Scientist: A tyrosine on one strand of this target, a YceI family protein from Sulfurimonas, touches both helices of the starting minibinder.

The target is: MKKVILILLTLATIVFANECRYDAKTLHVTWEAYKTPLKIGVGGTFDNISIKAADTKSEKSFLKTSTVIIDTSSINSKNKGRDAKLVKYFFAVQGVKNITAKVVSLSDKIINIDITMNGVTKNIPMKLNTSDKIEAQGYIDLADFNMLPSLAGINKACFSKHKGKTWQDVTIKFELQTHKNCK

The starting binder is: NAERDAIYAWSDFREAYNRVRLLVLAVDGGELSPDNRRELERRLADMERAYDEWQEAKQPFKEAQARERRQ

Folding the sequences together gives this model.
């Protein structure tokens, strides 16, 4: 009995010693879409997102090897009726079930992310801040992803409830907290 | 470089947009005083200018990306 307990304790110790710790549950993806003519937007998150990294030995290697996967059905604008319309008339109309973001390169101030959406991959530069947490923010143009039909779909579905039309530029922000042993 | 110019022009627009949002939140659904109306008009004008500058900065960056892919 004592020898079996010692073996289990040893295995647990080895697992902790070999990982760069980050808190995947603190991953946030925020979006904001603008409405014309006022350009005042509607924003939200996605509730079902994941991040994987091939190399977690340091913050730099974690970032360089990171892939984020976003489940589009988990879109959350804090309005269940709008969320249902976004899933049905924006994402599903073109069969967009997932969005993938893969880090390609970074500097102190800019992170370049390959975003894949609707079968199209585009390199998206974003402003990088790593002082307190990892934060990347920038914009995408829905036309670059051939998603103007999706934009038309949501505009048609929401026209009477939203003054103006949703604009094709979308603000995107990624946030993640890491532990000090990742630096 | 065109990449830096595009993302920083977007950042300037976001700052101007946030200044509009902050004023709207500070009023909290109340009536706009004449001073707050003038300030909102200034912030909206700044936001429109920053938006136009961002739209202009996007074009050289998109052209540079397209050129790199052809090479």
């Amino acid at each position: 009995m004592k020898k079996v307990i010692l073996i289990l304790l040893t295995l647990a110790t080895i697992v902790f010693a070999n990982e760069c710790r980050y808190d995947a549950k603190t991953l946030h993806v925020t979006w904001e879409a603008y409405k014309t003519p006022l350009k005042i937007g509607v924003g939200g998150t996605f509730d079902n997102i994941s991040i994987k990294a091939a190399d977690t030995k340091s913050e730099k290697s974690f970032l360089k090897t990171s892939t984020v996967i976003i489940d589009t059905s988990s879109i959350n604008s804090k309005n269940k009726g709008r969320d249902a319309k976004l899933v049905k008339y924006f994402f599903a109309v073109q069969g967009v079930k997932n969005i993938t973001a893969k880090v390609v390169s970074l500097s102190d101030k800019i992170i370049n992310i390959d975003i894949t959406m609707n079968g199209v991959t585009k390199n998206i530069p974003m402003k990088l801040n790593t002082s307190d947490k990892i934060e990347a923010q920038g914009y995408i143009d829905l036309a670059d992803f051939n998603m103007l039909p999706s934009l038309a779909g949501i505009n048609k579905a929401c026209f009477s409830k939203h003054k103006g039309k949703t604009w094709q530029d979308v603000t995107i922000k990624f946030e993640l907290q890491t532990h000090k042993n990742c630096k | 470089n065109a990449e830096r110019d595009a993302i920083y022009a977007w950042s300037d627009f976001r700052e101007a947009y946030n200044r509009v949002r902050l004023l709207v939140l500070a009023v909290d659904g109340g009536e706009l005083s004449p001073d707050n109306r003038r300030e909102l008009e200034r912030r909206l004008a700044d936001m429109e200018r920053a938006y136009d500058e961002w739209q202009e900065a996007k074009q050289p960056f998109k052209e540079a990306q397209a050129r790199e892919r052809r090479q």

Colleague: That is target Tyr139, which meets binder Ile7 and Trp10 from the first helix and Trp54 and Lys58 from the second. All the structures here are computed models, so the binding outcomes are predictions rather than measurements.

Scientist: Does the binder mutation Arg21Asn gain or lose affinity relative to the start?

Colleague: Neither, by the prediction. Arg21, on the first helix, only grazes target Glu32, and asparagine finds no lasting contact, so there seems little to lose. The starting design remains the running best.

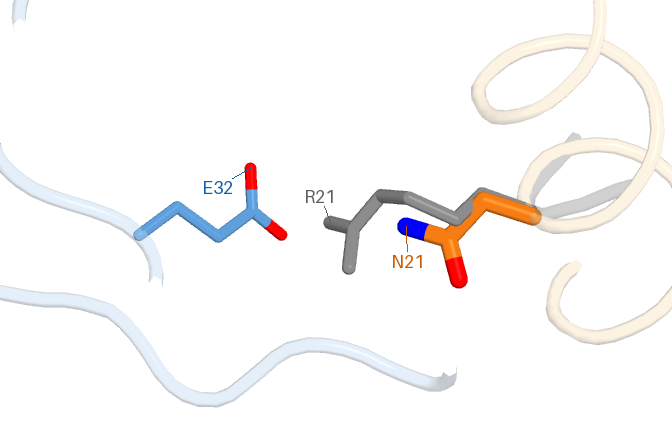
Arg21Asn near target Glu32, with the old side chain in gray, the new one in orange and target residues in blue. In every panel, a dashed line is a polar contact in that particular model; the description keeps to bonds found in a majority of the models.

Scientist: Should I prioritize Tyr51Ile when choosing binders to make?

Colleague: No, predicted binding falls. Tyr51, on the second helix, rests against target Lys39 and hydrogen-bonds to Trp167. With isoleucine, the binder has no reliable modeled placement. Losing the ring's reach and its polar group is a plausible cause, and tyrosine stays.

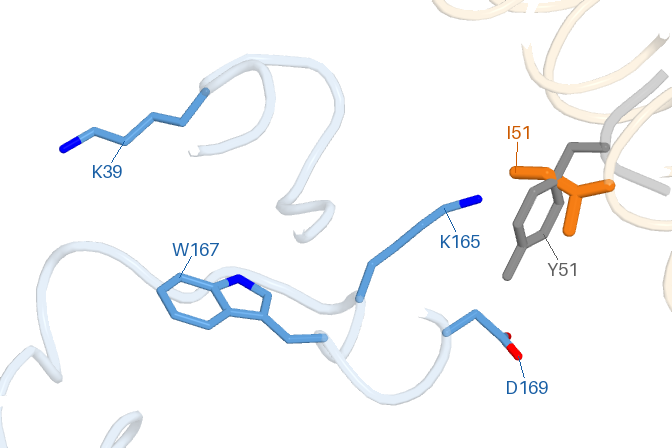
Tyr51Ile with target Lys39, Lys165, Trp167 and Asp169.

Scientist: I need something at least as good as the running best. Does Ile7Glu clear that bar?

Colleague: No, it is predicted to fall short, so it is dropped. Ile7 lies against target Met126 and Tyr139. The variant's position on the target is uncertain, but putting a charge where a hydrocarbon side chain nestles probably costs favorable interactions with water.

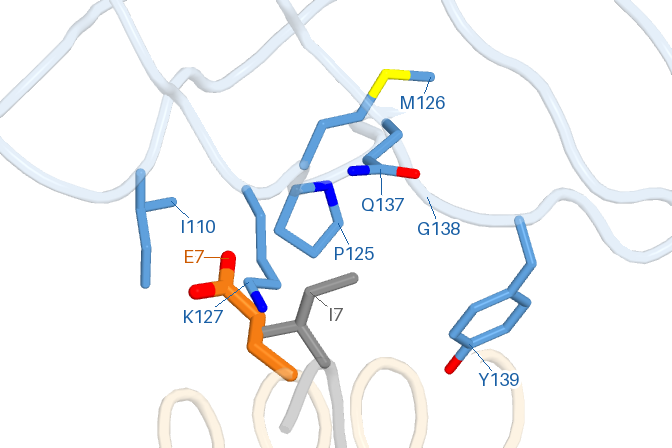
Ile7Glu laid onto the earlier design's pose, with target residues including Pro125, Met126, Lys127 and Tyr139.

Scientist: How does Trp10Phe change affinity?

Colleague: It probably raises it, the prediction says, and this variant becomes the running best. Phenylalanine covers the same target residues as tryptophan: Gln137, Gly138, Tyr139 and Thr171. Nearby, binder Ile7 gains packing against target Lys127 while Ser11 loses it. The smaller ring may let the helix settle better against these strands.

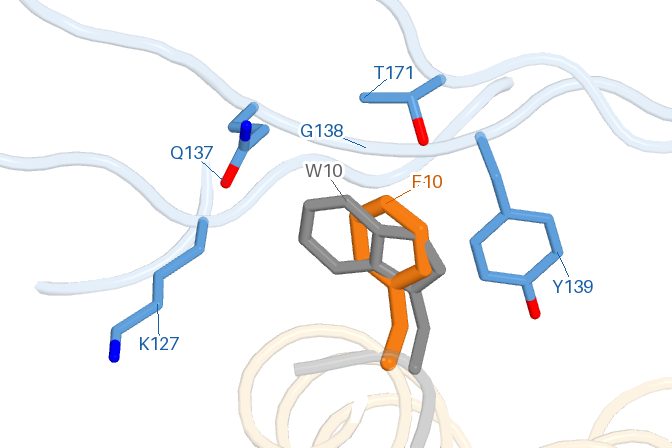
Trp10Phe with target Lys127, Gln137, Gly138, Tyr139 and Thr171.

Scientist: Is the Trp54Phe variant a better binder than the running best?

Colleague: No, it is predicted to be far poorer, so Trp54 stays. Either ring contacts target Tyr139 and Asp169, but the first helix loses ties: Glu3 to target Asn112, Ile7 to Tyr139 and Phe10 to Gln137. Binder Lys58 and Lys62 gain salt bridges to target Asp141 and Asp144, respectively. In this design, the swap may shift the binder at the first helix's expense.

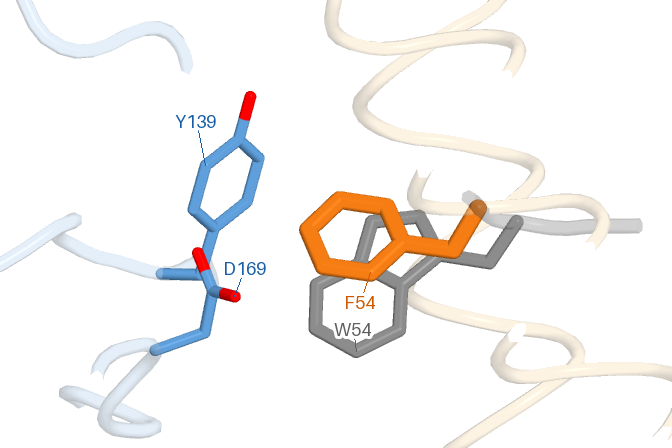
Trp54Phe with target Tyr139 and Asp169.

Scientist: With Gln55Asn, would the binder hold the target more firmly?

Colleague: No, much less firmly in the prediction, and Gln55 is kept. Both amides, on the second helix, only brush target Asp169, and binder Lys62 gains a salt bridge to Asp144. These contacts don't explain the drop.

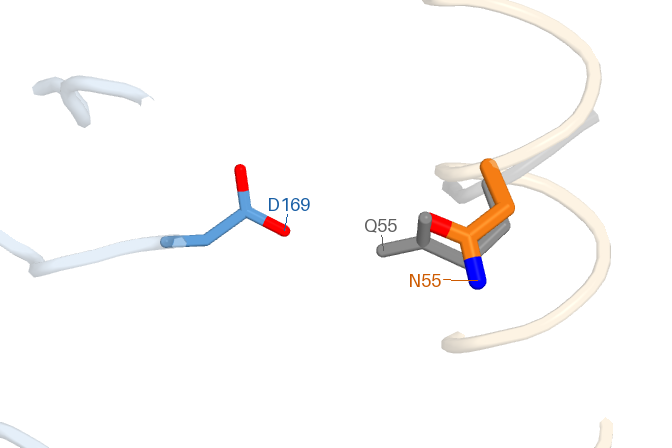
Gln55Asn beside target Asp169.

Scientist: Does the variant combining Phe10His and Leu44Arg lose or gain affinity?

Colleague: It gains predicted affinity and becomes the running best. Histidine keeps the phenylalanine's contacts, and its polar ring adds a hydrogen bond to target Thr171. On the second helix, Arg44 reaches target loop residue Leu38, whereas leucine has no stable partner. Binder Arg14 also picks up target Gln137, while Glu3 loses its bond to Asn112 and Ile7 leaves Tyr139. Since the mutations arrive together, neither can take the credit alone.

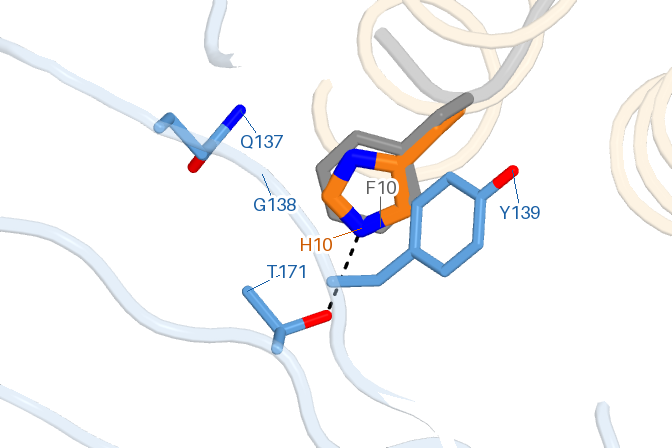
Phe10His with target Gln137, Gly138, Tyr139 and Thr171.

Scientist: Does Lys58Ile deserve priority?

Colleague: No, computed binding falls sharply, so lysine remains. Lys58 lays its chain along target Tyr139 and pairs its charge with Asp169. The variant cannot be placed with confidence. Isoleucine is shorter, branched and neutral, so presumably it cannot do both jobs.

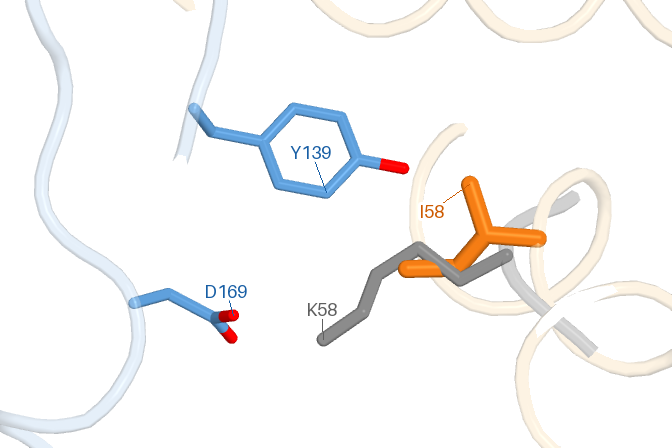
Lys58Ile laid onto the earlier design's pose, with target Tyr139 and Asp169.

Scientist: Is Gln65Arg at least as good as the running best?

Colleague: Yes, it is predicted to match it, though it doesn't replace it. Gln65, late in the second helix, hardly reaches target Asn123, while arginine hydrogen-bonds to that residue's backbone and side chain. Such bonds near the edge of an interface may do little more than replace bonds to water.

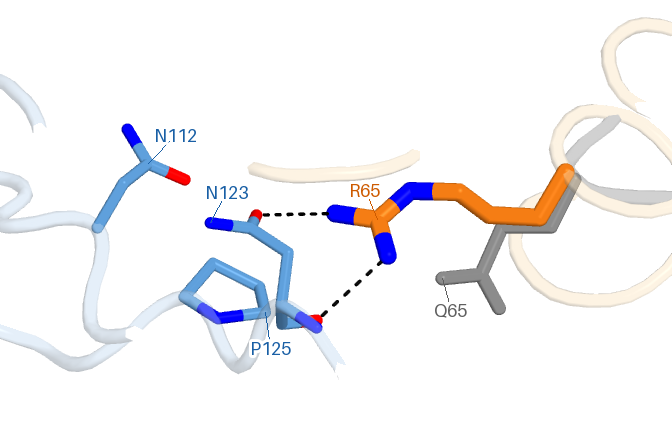
Gln65Arg with target Asn112, Asn123 and Pro125.

Scientist: What do Arg4Ile and Ile7Met together do to affinity?

Colleague: They probably leave it unchanged, going by the prediction, and neither is carried forward. On the first helix, Ile4 keeps arginine's contact with target Ile110 and adds Pro125. Met7 keeps target Pro125, Met126 and Lys127 and adds Ile110. Binder Glu15 and Lys62 gain salt bridges to target Lys127 and Asp144, respectively, but binder Phe61 comes off Pro125. The gains and the loss may cancel.

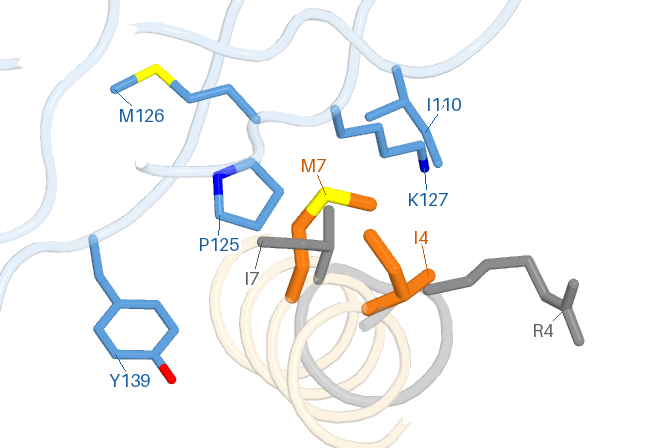
Arg4Ile and Ile7Met with target Ile110, Pro125, Met126, Lys127 and Tyr139.

Scientist: Does His10Trp make a better binder than the running best?

Colleague: No, a poorer one is predicted, and His10 stays. Tryptophan covers the same patch but lacks the hydrogen bond to target Thr171. Binder Ile7 trades target Lys127 for Tyr139 and Arg14 loses Gln137, although Glu3 regains target Asn112 and Lys62 regains Asp144. Tryptophan also trails phenylalanine, which cannot make that hydrogen bond, so bulk is probably part of the problem.

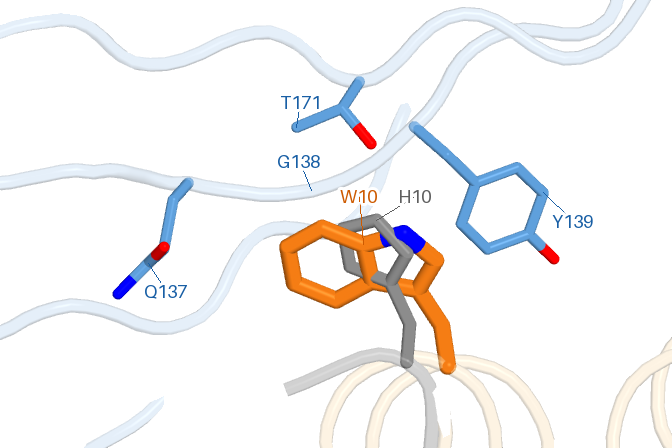
His10Trp with target Gln137, Gly138, Tyr139 and Thr171.

Scientist: Would Tyr51Trp give a firmer hold on the target?

Colleague: Yes, the predicted hold is firmer, making this the running best. Tyr51 has no persistent target contact by this stage, whereas tryptophan sits against target Tyr34, Thr36, Lys39 and Trp167. Binder Trp54 also gains Tyr34, and Ile7 exchanges target Met126 for Ile110. The broad indole ring seems to span a space between strands and loops that tyrosine fills less well, which also fits the loss with isoleucine.

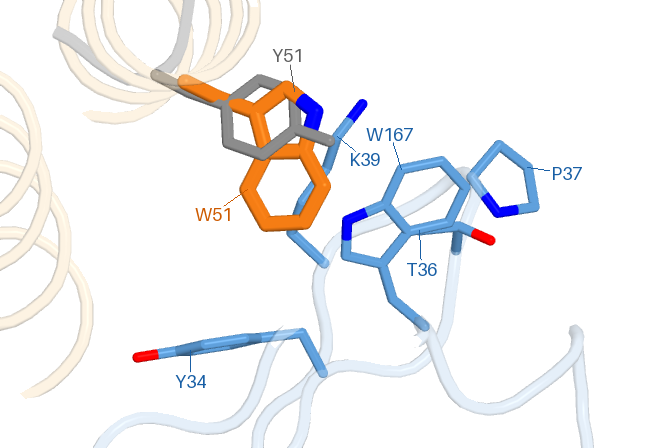
Tyr51Trp with target Tyr34, Thr36, Pro37, Lys39 and Trp167.

Scientist: With Trp51 in place, does Gln65Arg gain or lose affinity?

Colleague: Neither is predicted, so Gln65 remains. Arginine again turns a glancing contact with target Asn123 into backbone and side-chain hydrogen bonds, and now leans against it too. A closer grip on that residue apparently adds little.

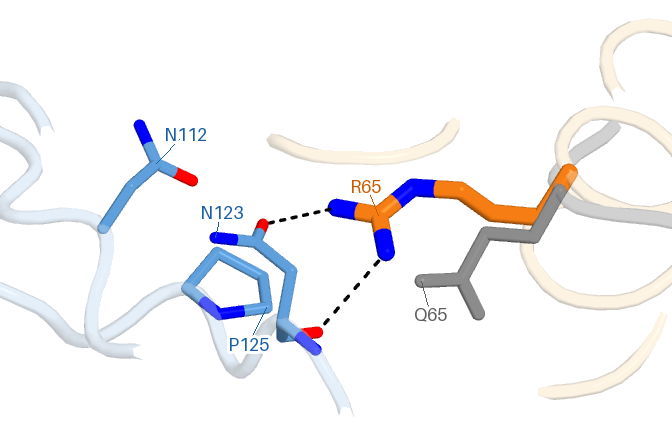
Gln65Arg with target Asn112, Asn123 and Pro125.

Scientist: Should Lys62Asp be high on my list to make?

Colleague: No, binding is expected to fall steeply, and lysine is retained. Lys62, on the second helix, forms a salt bridge with target Asp141, and Asp144 is close by. The variant has no trustworthy bound arrangement, but reversing the charge likely turns attraction into repulsion.

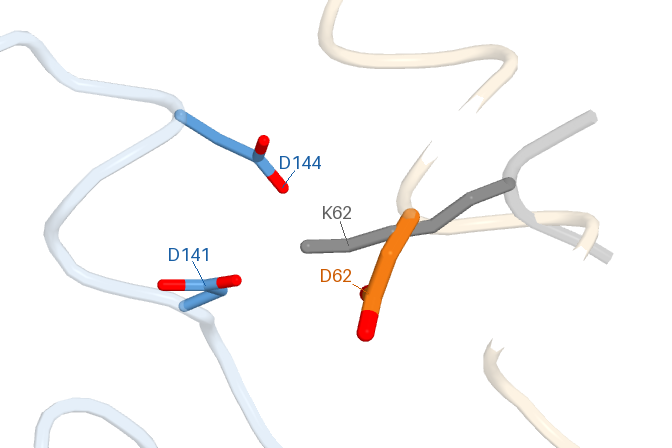
Lys62Asp laid onto the earlier design's pose, with target Asp141 and Asp144.

Scientist: Does Trp54Phe meet the bar set by the current running best?

Colleague: Yes, it matches it in the prediction, and with no gain Trp54 stays. Phenylalanine keeps target Tyr139 and Asp169 and gives up Tyr34. Unlike the earlier Trp54Phe variant, this one loses no first-helix contacts. The mutations adopted in between may steady the binder enough to tolerate a smaller ring.

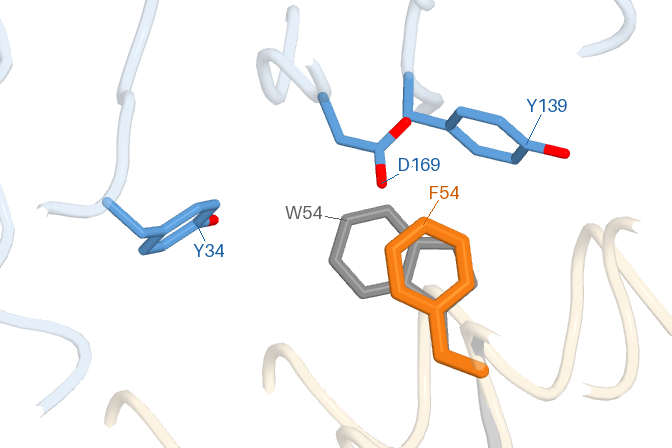
Trp54Phe with target Tyr34, Tyr139 and Asp169.

Scientist: Which design is best overall?

Colleague: The one carrying Trp10His, Leu44Arg and Tyr51Trp. It is predicted to bind far better than the start, and its interface is modeled with confidence.

Its sequence is: NAERDAIYAHSDFREAYNRVRLLVLAVDGGELSPDNRRELERRRADMERAWDEWQEAKQPFKEAQARERRQ

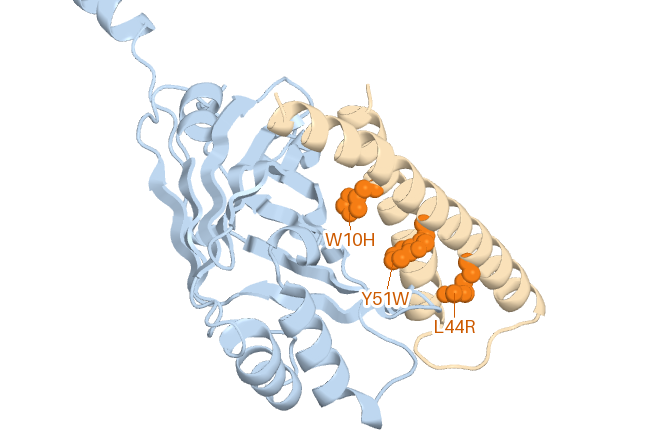
The whole final complex, with the target in pale blue, the binder in pale orange and the side chains that differ from the start as orange spheres.

Scientist: So what does this target want from a binder?

Colleague: On the first helix, the predictions favor a nonpolar side chain at position 7 and a ring smaller than tryptophan at 10, where histidine can also bond to target Thr171. Binder Phe13, Arg14 and Tyr17 cover the area around target Glu32 and Tyr34, though no variant tests them.

On the second helix, they favor a large aromatic at 51, facing target Tyr34 and Trp167, and lysines at 58 and 62, facing Asp169 and Asp141. Tryptophan is the safer ring at 54, since phenylalanine's effect depends on the rest of the binder. Glutamine is preferred to asparagine at 55, and in the final model it bonds to target Asp169. Arg44 bonds to the backbone of target Leu38 in that model, but its own contribution is unknown.

The predictions argue against an acidic residue at 7 or 62 and isoleucine at 51 or 58, and they give no clear reward for extra hydrogen bonds from position 65.